# Designing a nanobody against a bacterial L,D-TPase

The target is a bacterial L,D-TPase catalytic domain-containing protein.

Target sequence: MSYRTPMARASAAGVDAVVVEKKARRLTLFSAGSPVHTYAVALGVHPVGPKIQEGDDRTPEGSYVIDGRNYNSAYHLALHLSYPNATDRARAAALGVDPGGDIMIHGLPNGFGWLGPAHRKHDWTRGCIAVTDSEIDEIGGLVPDGTPVQIKP

Starting nanobody sequence: DVQLVESGGGLVHPGGSLRLSCAASGRPLSDYYVGWFRQAPGKDREFVAAIRMKDGTIYYADSVQGRFTISRDNDKNSVYLQMNSLKPEDTAVYYCAAFKLPSGTDGPGFSVYWGRGTQVTVSS

Backbone model:
């Protein structure tokens, strides 16, 4: 089964990958290896190093997919990532901790969308990746479920 | 903590004006956004206007642009909303709100301080 070809998941814009570069605070949409959109993001309040456990306020690093979405999110629109992946789960098990979950790419808290780009002057999430409301609307329209997401340091 | 006290609400005819005041106490607001939200009966609270206290950057909802003017007085730790050309759809409880983005050792998320609200009624 190919995530790129299910009829319900075809992207009209041809977006087939998402890359998040944590140090750069950059989220890039790709089509066939070429960047087509780039967004500045805010990360978890502890942005250095991968998420290890529930409550560490870190943003994950590794390979994930978009595995769901919430159009009624408290953060306008949220795209769910497949954190924890097998690597995350193995590491958490070795340390005897809960890896957590519910890592999203999302907009701003409801009622605060007017804040726009000012939101990302500081990292403010518990580990999720935040953009503006207009940016998550665009990303959500371009990026189907099943799209791979790579989160890099 | 920050305490916010709104005043200046009331009943006016369409086309009239009101000036809302929000006086803050407890701590300086220099790192805060301060603004106004409103809630009509049966509706969600909606953004009206805000000002970044540090540099005076101003934001308005589209529905009030050109009719409402937000301003600040840092010496009095206060924010004002001049509401002109009022319409019946402006009828709501108006809340002053203050918040800042977390930094340094702050925890995640937004912390918002709310006033108790002041009623504005625009009616024939």

All structures and binding effects here are computed predictions, not laboratory measurements.

## CDR3 and the neighbouring loops

How does the binder fare with Lys100Thr, Ser103Asp and Pro108Gly in CDR3 (numbered sequentially along the chain)?

It comes out far behind the starting design, the initial incumbent, in the prediction. Binder Pro108 originally rests against target Val45, Asp57, Thr125 and Arg126, while Lys100 and Ser103 make little contact. Glycine removes that ring and may loosen the loop, but the mutant cannot be placed reliably.

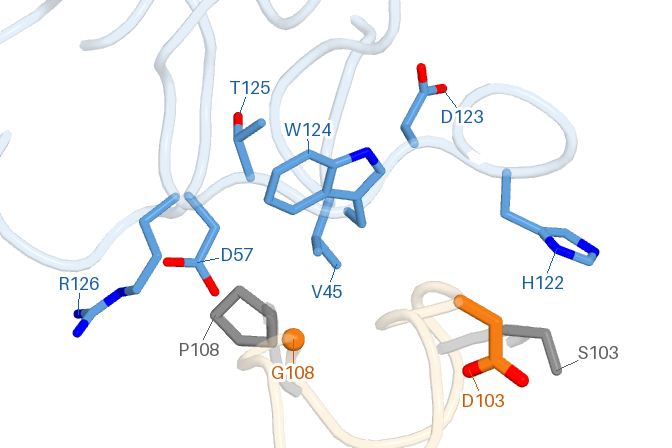
Binder Pro108Gly and Ser103Asp near target Val45, His122 and Arg126, with old side chains gray, new ones orange and target residues blue. Here and below, any dashes link polar atoms that lie close in one sampled model; the text goes by what most predictions agree on, which may be fewer bonds.

What follows from Arg52Trp in CDR2 with Phe99Trp and Pro108Tyr in CDR3?

The modelled interaction gets much weaker. In the incumbent, Phe99 fits against target Phe112, Trp114 and Leu115, and Arg52 lies near target Lys121. The larger rings may crowd the interface, though no dependable pose confirms this.

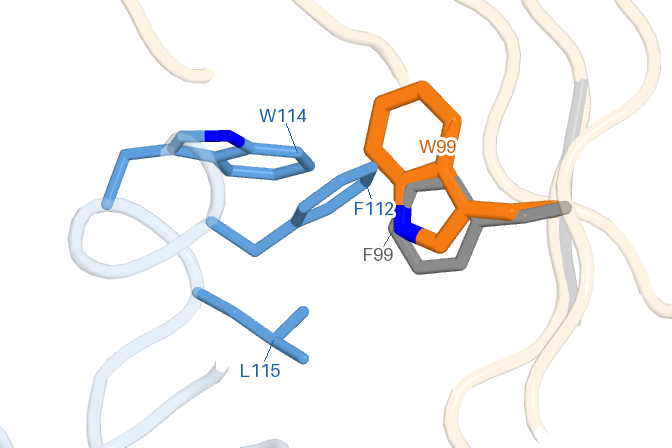
Binder Phe99Trp, overlaid on the incumbent's pose, beside target Phe112, Trp114 and Leu115.

What do Leu101Glu and Phe110Ile do in CDR3?

They are predicted to be damaging. Binder Leu101 normally meets target His119, and Phe110 nestles among target Pro109, Phe112, Leu115 and Trp124. The new arrangement is uncertain, but adding charge and removing a ring plausibly suit this nonpolar patch poorly.

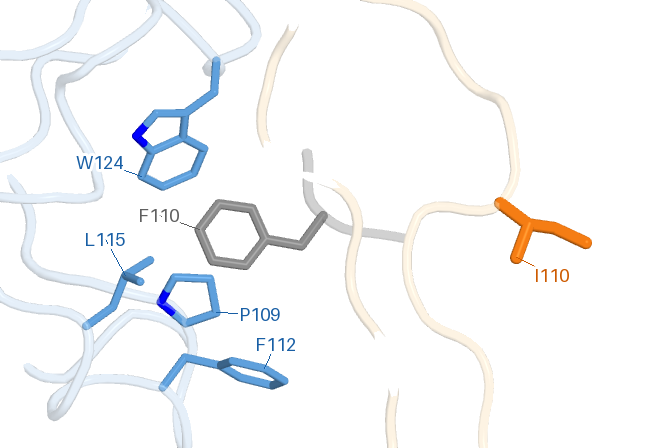
Binder Phe110Ile, overlaid on the incumbent's pose, among target Pro109, Phe112, Leu115 and Trp124.

How does Tyr33Met in CDR1 perform alongside Ser103Asn and Phe110Ala?

This design is far inferior by the score and has no trustworthy pose. It gives up binder Tyr33, which covers target Trp114 and Leu115, as well as the ring of Phe110. Lost aromatic packing is a likely cause.

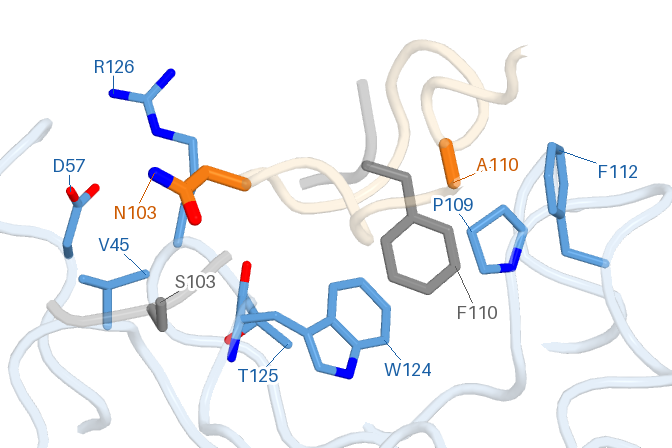
Binder Phe110Ala and Ser103Asn with target Pro109, Phe112, Trp124 and Arg126.

What about Tyr33Glu with the CDR2 mutations Arg52Lys and Tyr59Trp?

The binder is much less likely to bind, by the model. Its original Tyr33 and Tyr59 both touch target Trp114. Glutamate would bring charge to that ring, and lysine keeps a positive charge near target Lys121, although the actual placement is unresolved.

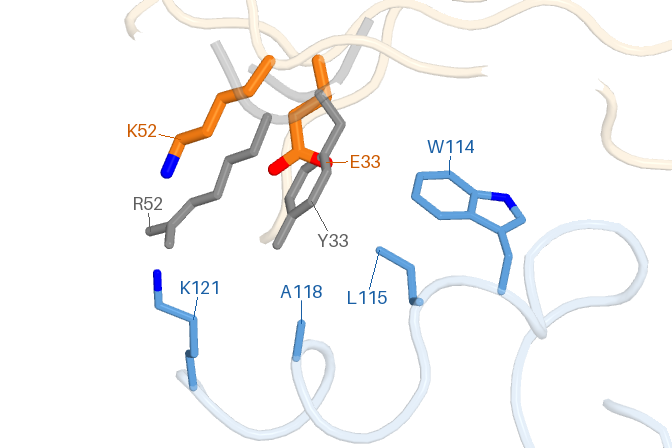
Binder Tyr33Glu and Arg52Lys with target Trp114, Leu115 and Lys121.

Where does pairing Ser103Gly with Phe110Tyr lead?

The pair falls far behind in the prediction, without a reliable pose. Binder Ser103 only grazes target His122, whereas Phe110 has nonpolar surroundings. Burying a hydroxyl could be costly, as could a more flexible loop.

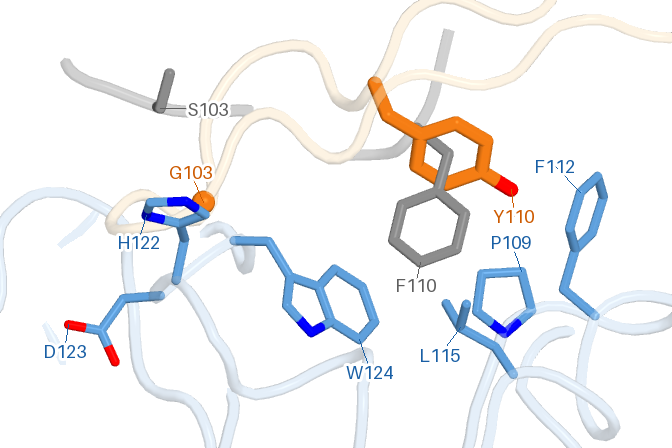
Binder Phe110Tyr and Ser103Gly, overlaid on the incumbent's pose, near target Phe112, His122 and Trp124.

What is the effect of Tyr33Val and Ser103Asp?

They are predicted to be severely damaging, and the binding geometry becomes uncertain. Valine is probably too short to cover target Trp114 and Leu115 as tyrosine does, though the new charge near target His122 may also matter.

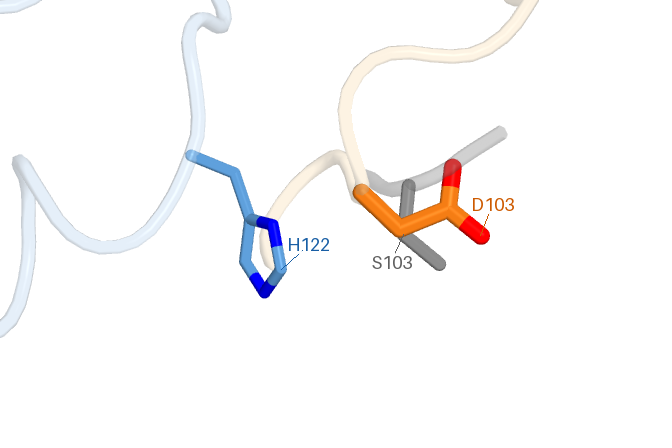
Binder Ser103Asp beside target His122.

How do Tyr59Phe, Ser103Phe and Phe110Tyr behave together?

They are predicted to be tolerated, scoring about level with the incumbent, which stays. Binder Phe59 still touches target Trp114. The pose shifts so that Phe103 takes over target Pro109, Phe112, Leu115 and Trp124, while Tyr110 has no steady partner. Binder Pro108 no longer packs against target Val45 and Arg126, and Gly109 loses its backbone hydrogen bond to target Trp124. The patch can apparently accept a phenyl ring from another loop position.

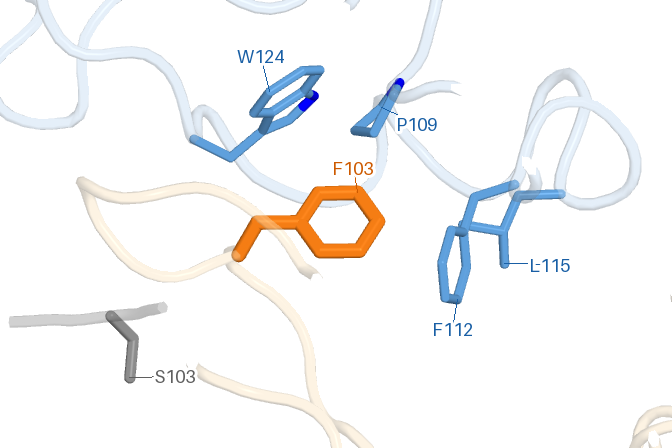
Binder Ser103Phe, with the old binder overlaid on the new pose, among target Pro109, Phe112, Leu115 and Trp124.

What happens with Tyr59Glu, Leu101Arg and Phe110Ala?

The modelled interaction weakens sharply, and no clear pose emerges. Charged residues replace the binder's partners for target Trp114 and His119, while alanine removes the ring next to target Phe112. Any of these could be responsible.

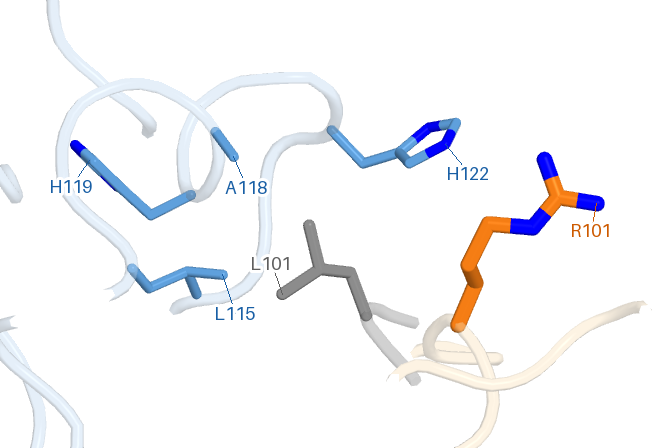
Binder Leu101Arg, overlaid on the incumbent's pose, near target Leu115, Ala118 and His119.

How do the neutral amides of Tyr33Asn and Leu101Gln compare?

They are far inferior to the incumbent by the score. The mutant's position is unsettled, but polar amides probably cannot reproduce the original packing against target Trp114, Leu115 and His119.

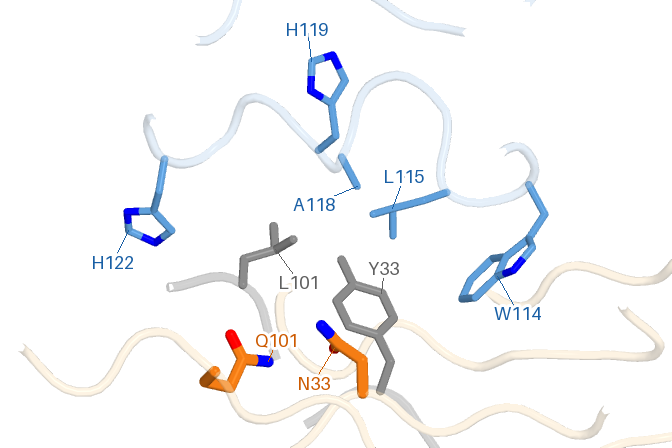
Binder Leu101Gln and Tyr33Asn, overlaid on the incumbent's pose, beside target Trp114, Leu115 and His119.

## The middle and base of CDR3

What comes of Pro102Tyr, Gly107Pro and Pro108Gly?

This design comes out ahead in the prediction and becomes the incumbent, carrying all three mutations forward. Where binder Pro102 lay against target Trp124, Tyr102 reaches target Val45. Pro107 and Gly108 merely brush target Arg126, so the broad contacts of Pro108 are gone. Binder Leu101 gains target Trp124, while Phe110 loses target Leu115. Tyrosine may compensate for the missing ring at 108 while the relocated proline shapes the loop, but their contributions cannot be separated.

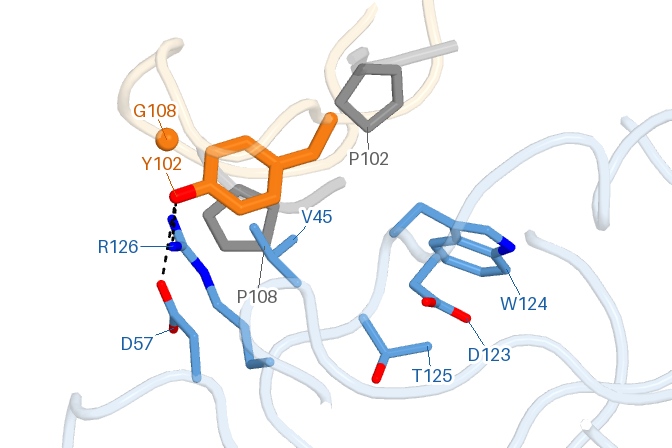
Binder Pro102Tyr and Pro108Gly near target Val45, Asp57, Trp124 and Arg126.

How does this incumbent respond to Phe99Val and Val112Glu at the base of CDR3?

It becomes much less likely to bind, by the model. Both original residues touch target Phe112, and Phe99 also meets target Trp114. Shrinking one and charging the other probably undermines this hydrophobic cluster, though the mutant has no dependable pose.

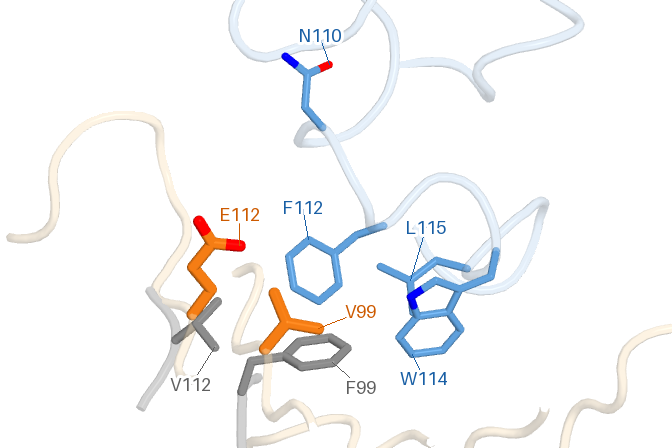
Binder Phe99Val and Val112Glu beside target Phe112, Trp114 and Leu115.

## Around target Lys121 and Arg126

What do Arg52Asp in CDR2 and Gly108Met in CDR3 bring?

The modelled interaction gets much stronger, and both mutations pass into the new incumbent. Binder Arg52 held a like charge near target Lys121, whereas Asp52 forms a salt bridge with it. Met108 lies against target Tyr75 and hydrogen-bonds to it through the backbone. The backbones of binder Ser103, Gly104 and Asp106 also gain hydrogen bonds to target Arg126. Charge pairing and a better-seated loop both plausibly help, though neither mutation is tested alone.

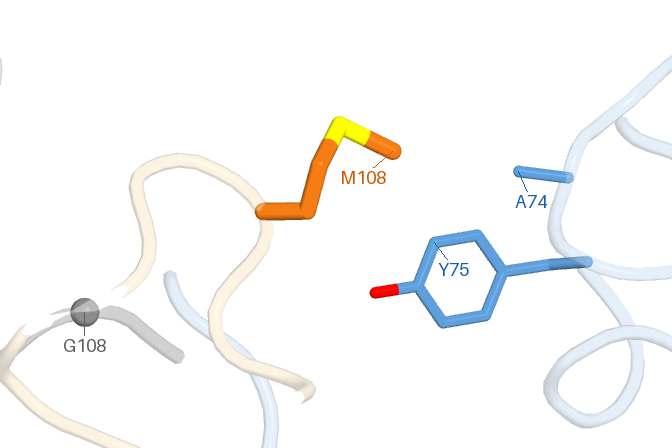
Binder Gly108Met, with the old binder overlaid on the new pose, beside target Ala74 and Tyr75.

What results from adding Tyr33Val and the CDR3 mutation Gly109Arg?

The design lands far behind in the prediction. Binder Tyr33 rested on target Leu115, but Val33 only skims target Trp114. Arg109 presses against target Arg126, which glycine hardly touched, bringing like charges together. This may disturb the loop: binder Ser103 and Asp106 lose their bonds to Arg126, and Tyr102 loses a hydrogen bond to target Asp57.

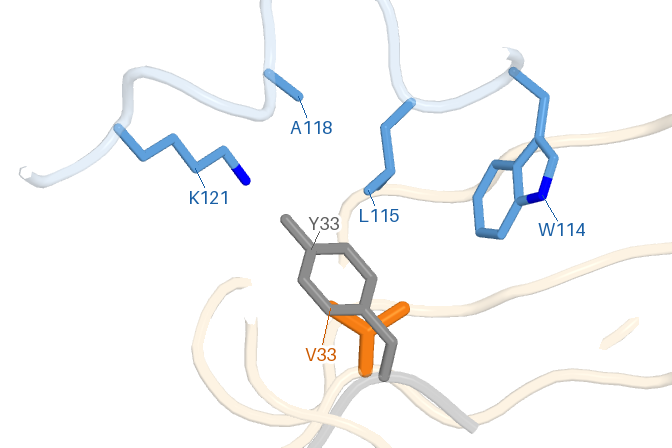
Binder Tyr33Val near target Trp114, Leu115 and Ala118.

## Along the target's helix

How do Tyr33Arg, Phe99Tyr and Ser103Trp fare?

They are predicted to be highly damaging, leaving no reliable pose. A charge and a hydroxyl would face target Phe112, Trp114 and Leu115, where nonpolar rings previously sat. Tryptophan might also disrupt the backbone bond from binder position 103 to target Arg126.

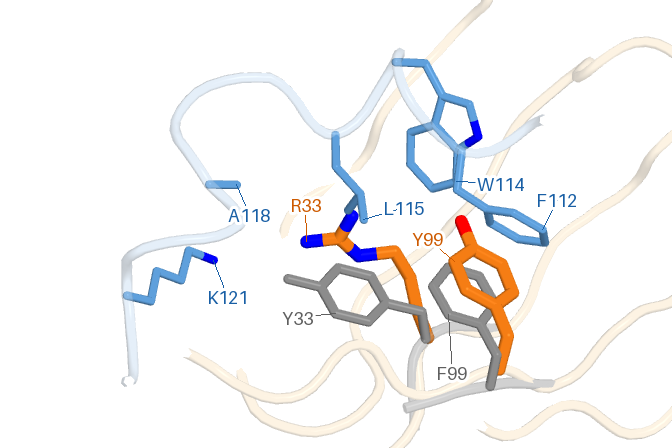
Binder Tyr33Arg and Phe99Tyr, overlaid on the incumbent's pose, near target Phe112, Trp114 and Leu115.

What changes with Leu101Tyr and Asp106Gln in CDR3?

The modelled interaction becomes far weaker. Binder Leu101 fits among target Pro109, Leu115, His119 and Trp124, but tyrosine meets only His119 and His122, suggesting that it is too large for the niche. Binder Gln106 makes no lasting contact, the bonds from Ser103 and Gly104 to target Arg126 disappear, and so does that from Tyr102 to target Asp57.

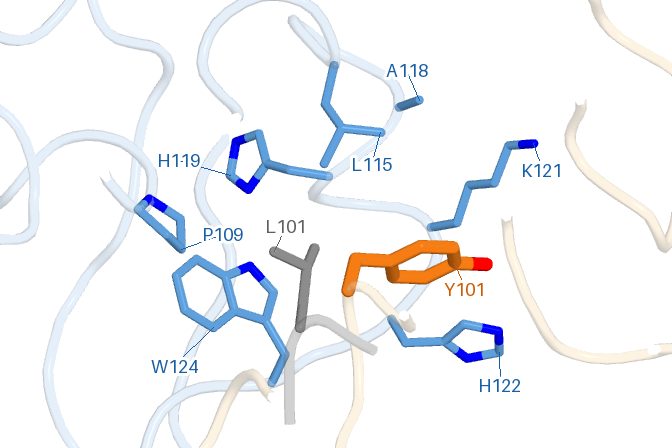
Binder Leu101Tyr among target Leu115, His119, His122 and Trp124.

Where do Tyr59Trp, Leu101Met and Phe110Met leave the binder?

It is inferior by the score. Binder Trp59 keeps tyrosine's contacts with target Trp114 and Ala118, adding Leu115 and a hydrogen bond to the Trp114 backbone. Met110 retains target Pro109 and Phe112. However, Met101 loses target Pro109 and His119, and Ser103 loses its bond to target Arg126. These losses may outweigh the gains.

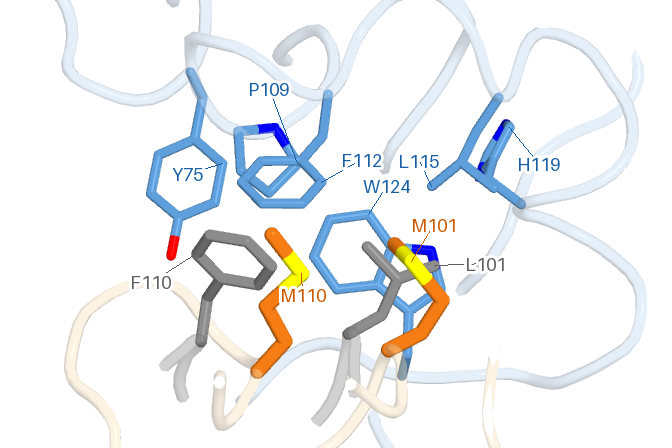
Binder Leu101Met and Phe110Met with target Pro109, Phe112, His119 and Trp124.

What is the outcome of Tyr59Thr with Gly109Gln?

The design is much less likely to bind, by the model. Binder Thr59 keeps target Trp114 but no longer reaches Ala118, and Gln109 lacks even glycine's light contact with target Arg126. Binder Ser103 and Asp106 lose their bonds to that arginine, which a new hydrogen bond from binder Thr57 to target Lys121 apparently cannot offset.

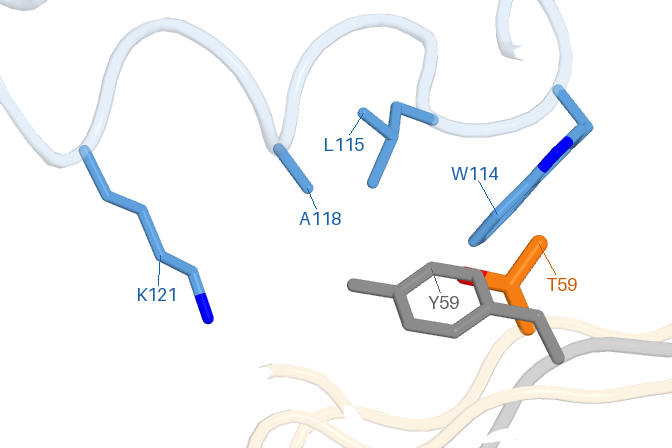
Binder Tyr59Thr near target Trp114, Ala118 and Lys121.

## The whole interface

The best design carries Arg52Asp, Pro102Tyr, Gly107Pro and Pro108Met. It is far superior to the start by the score, and its interface is predicted with confidence.

Final sequence: DVQLVESGGGLVHPGGSLRLSCAASGRPLSDYYVGWFRQAPGKDREFVAAIDMKDGTIYYADSVQGRFTISRDNDKNSVYLQMNSLKPEDTAVYYCAAFKLYSGTDPMGFSVYWGRGTQVTVSS

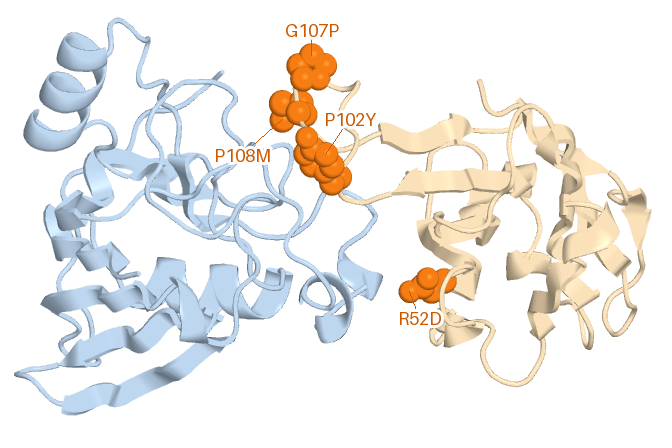
The final complex, with the target pale blue, the binder pale orange and side chains that differ from the start as orange spheres.

The predictions favor a hydrophobic cover over target Phe112, Trp114 and Leu115. The binder supplies it with the rings of Tyr33, Tyr59, Phe99 and Phe110, helped by Ala50, Val112 and its own framework residues Phe37, Phe47 and Trp114. Leucine at binder position 101 suits the niche beside target His119 and Trp124.

Around this core, the model prefers acidic residues facing target Lys121, which pairs with binder Asp52 and Asp55. It also favors a CDR3 that offers backbone hydrogen bonds to target Arg126 from positions 103, 104, 106 and 107. In that loop, Tyr102 lies against target Val45, Trp124 and Arg126 and bonds to Asp57, while Met108 reaches target Tyr75.

Because every mutation comes with others, rules for single positions remain inferences. The predictions argue against small or charged replacements in the aromatic cover, removing binder Phe110 without another ring to take its place, exchanging Leu101, and adding a long side chain at Gly109, next to the bonds around target Arg126.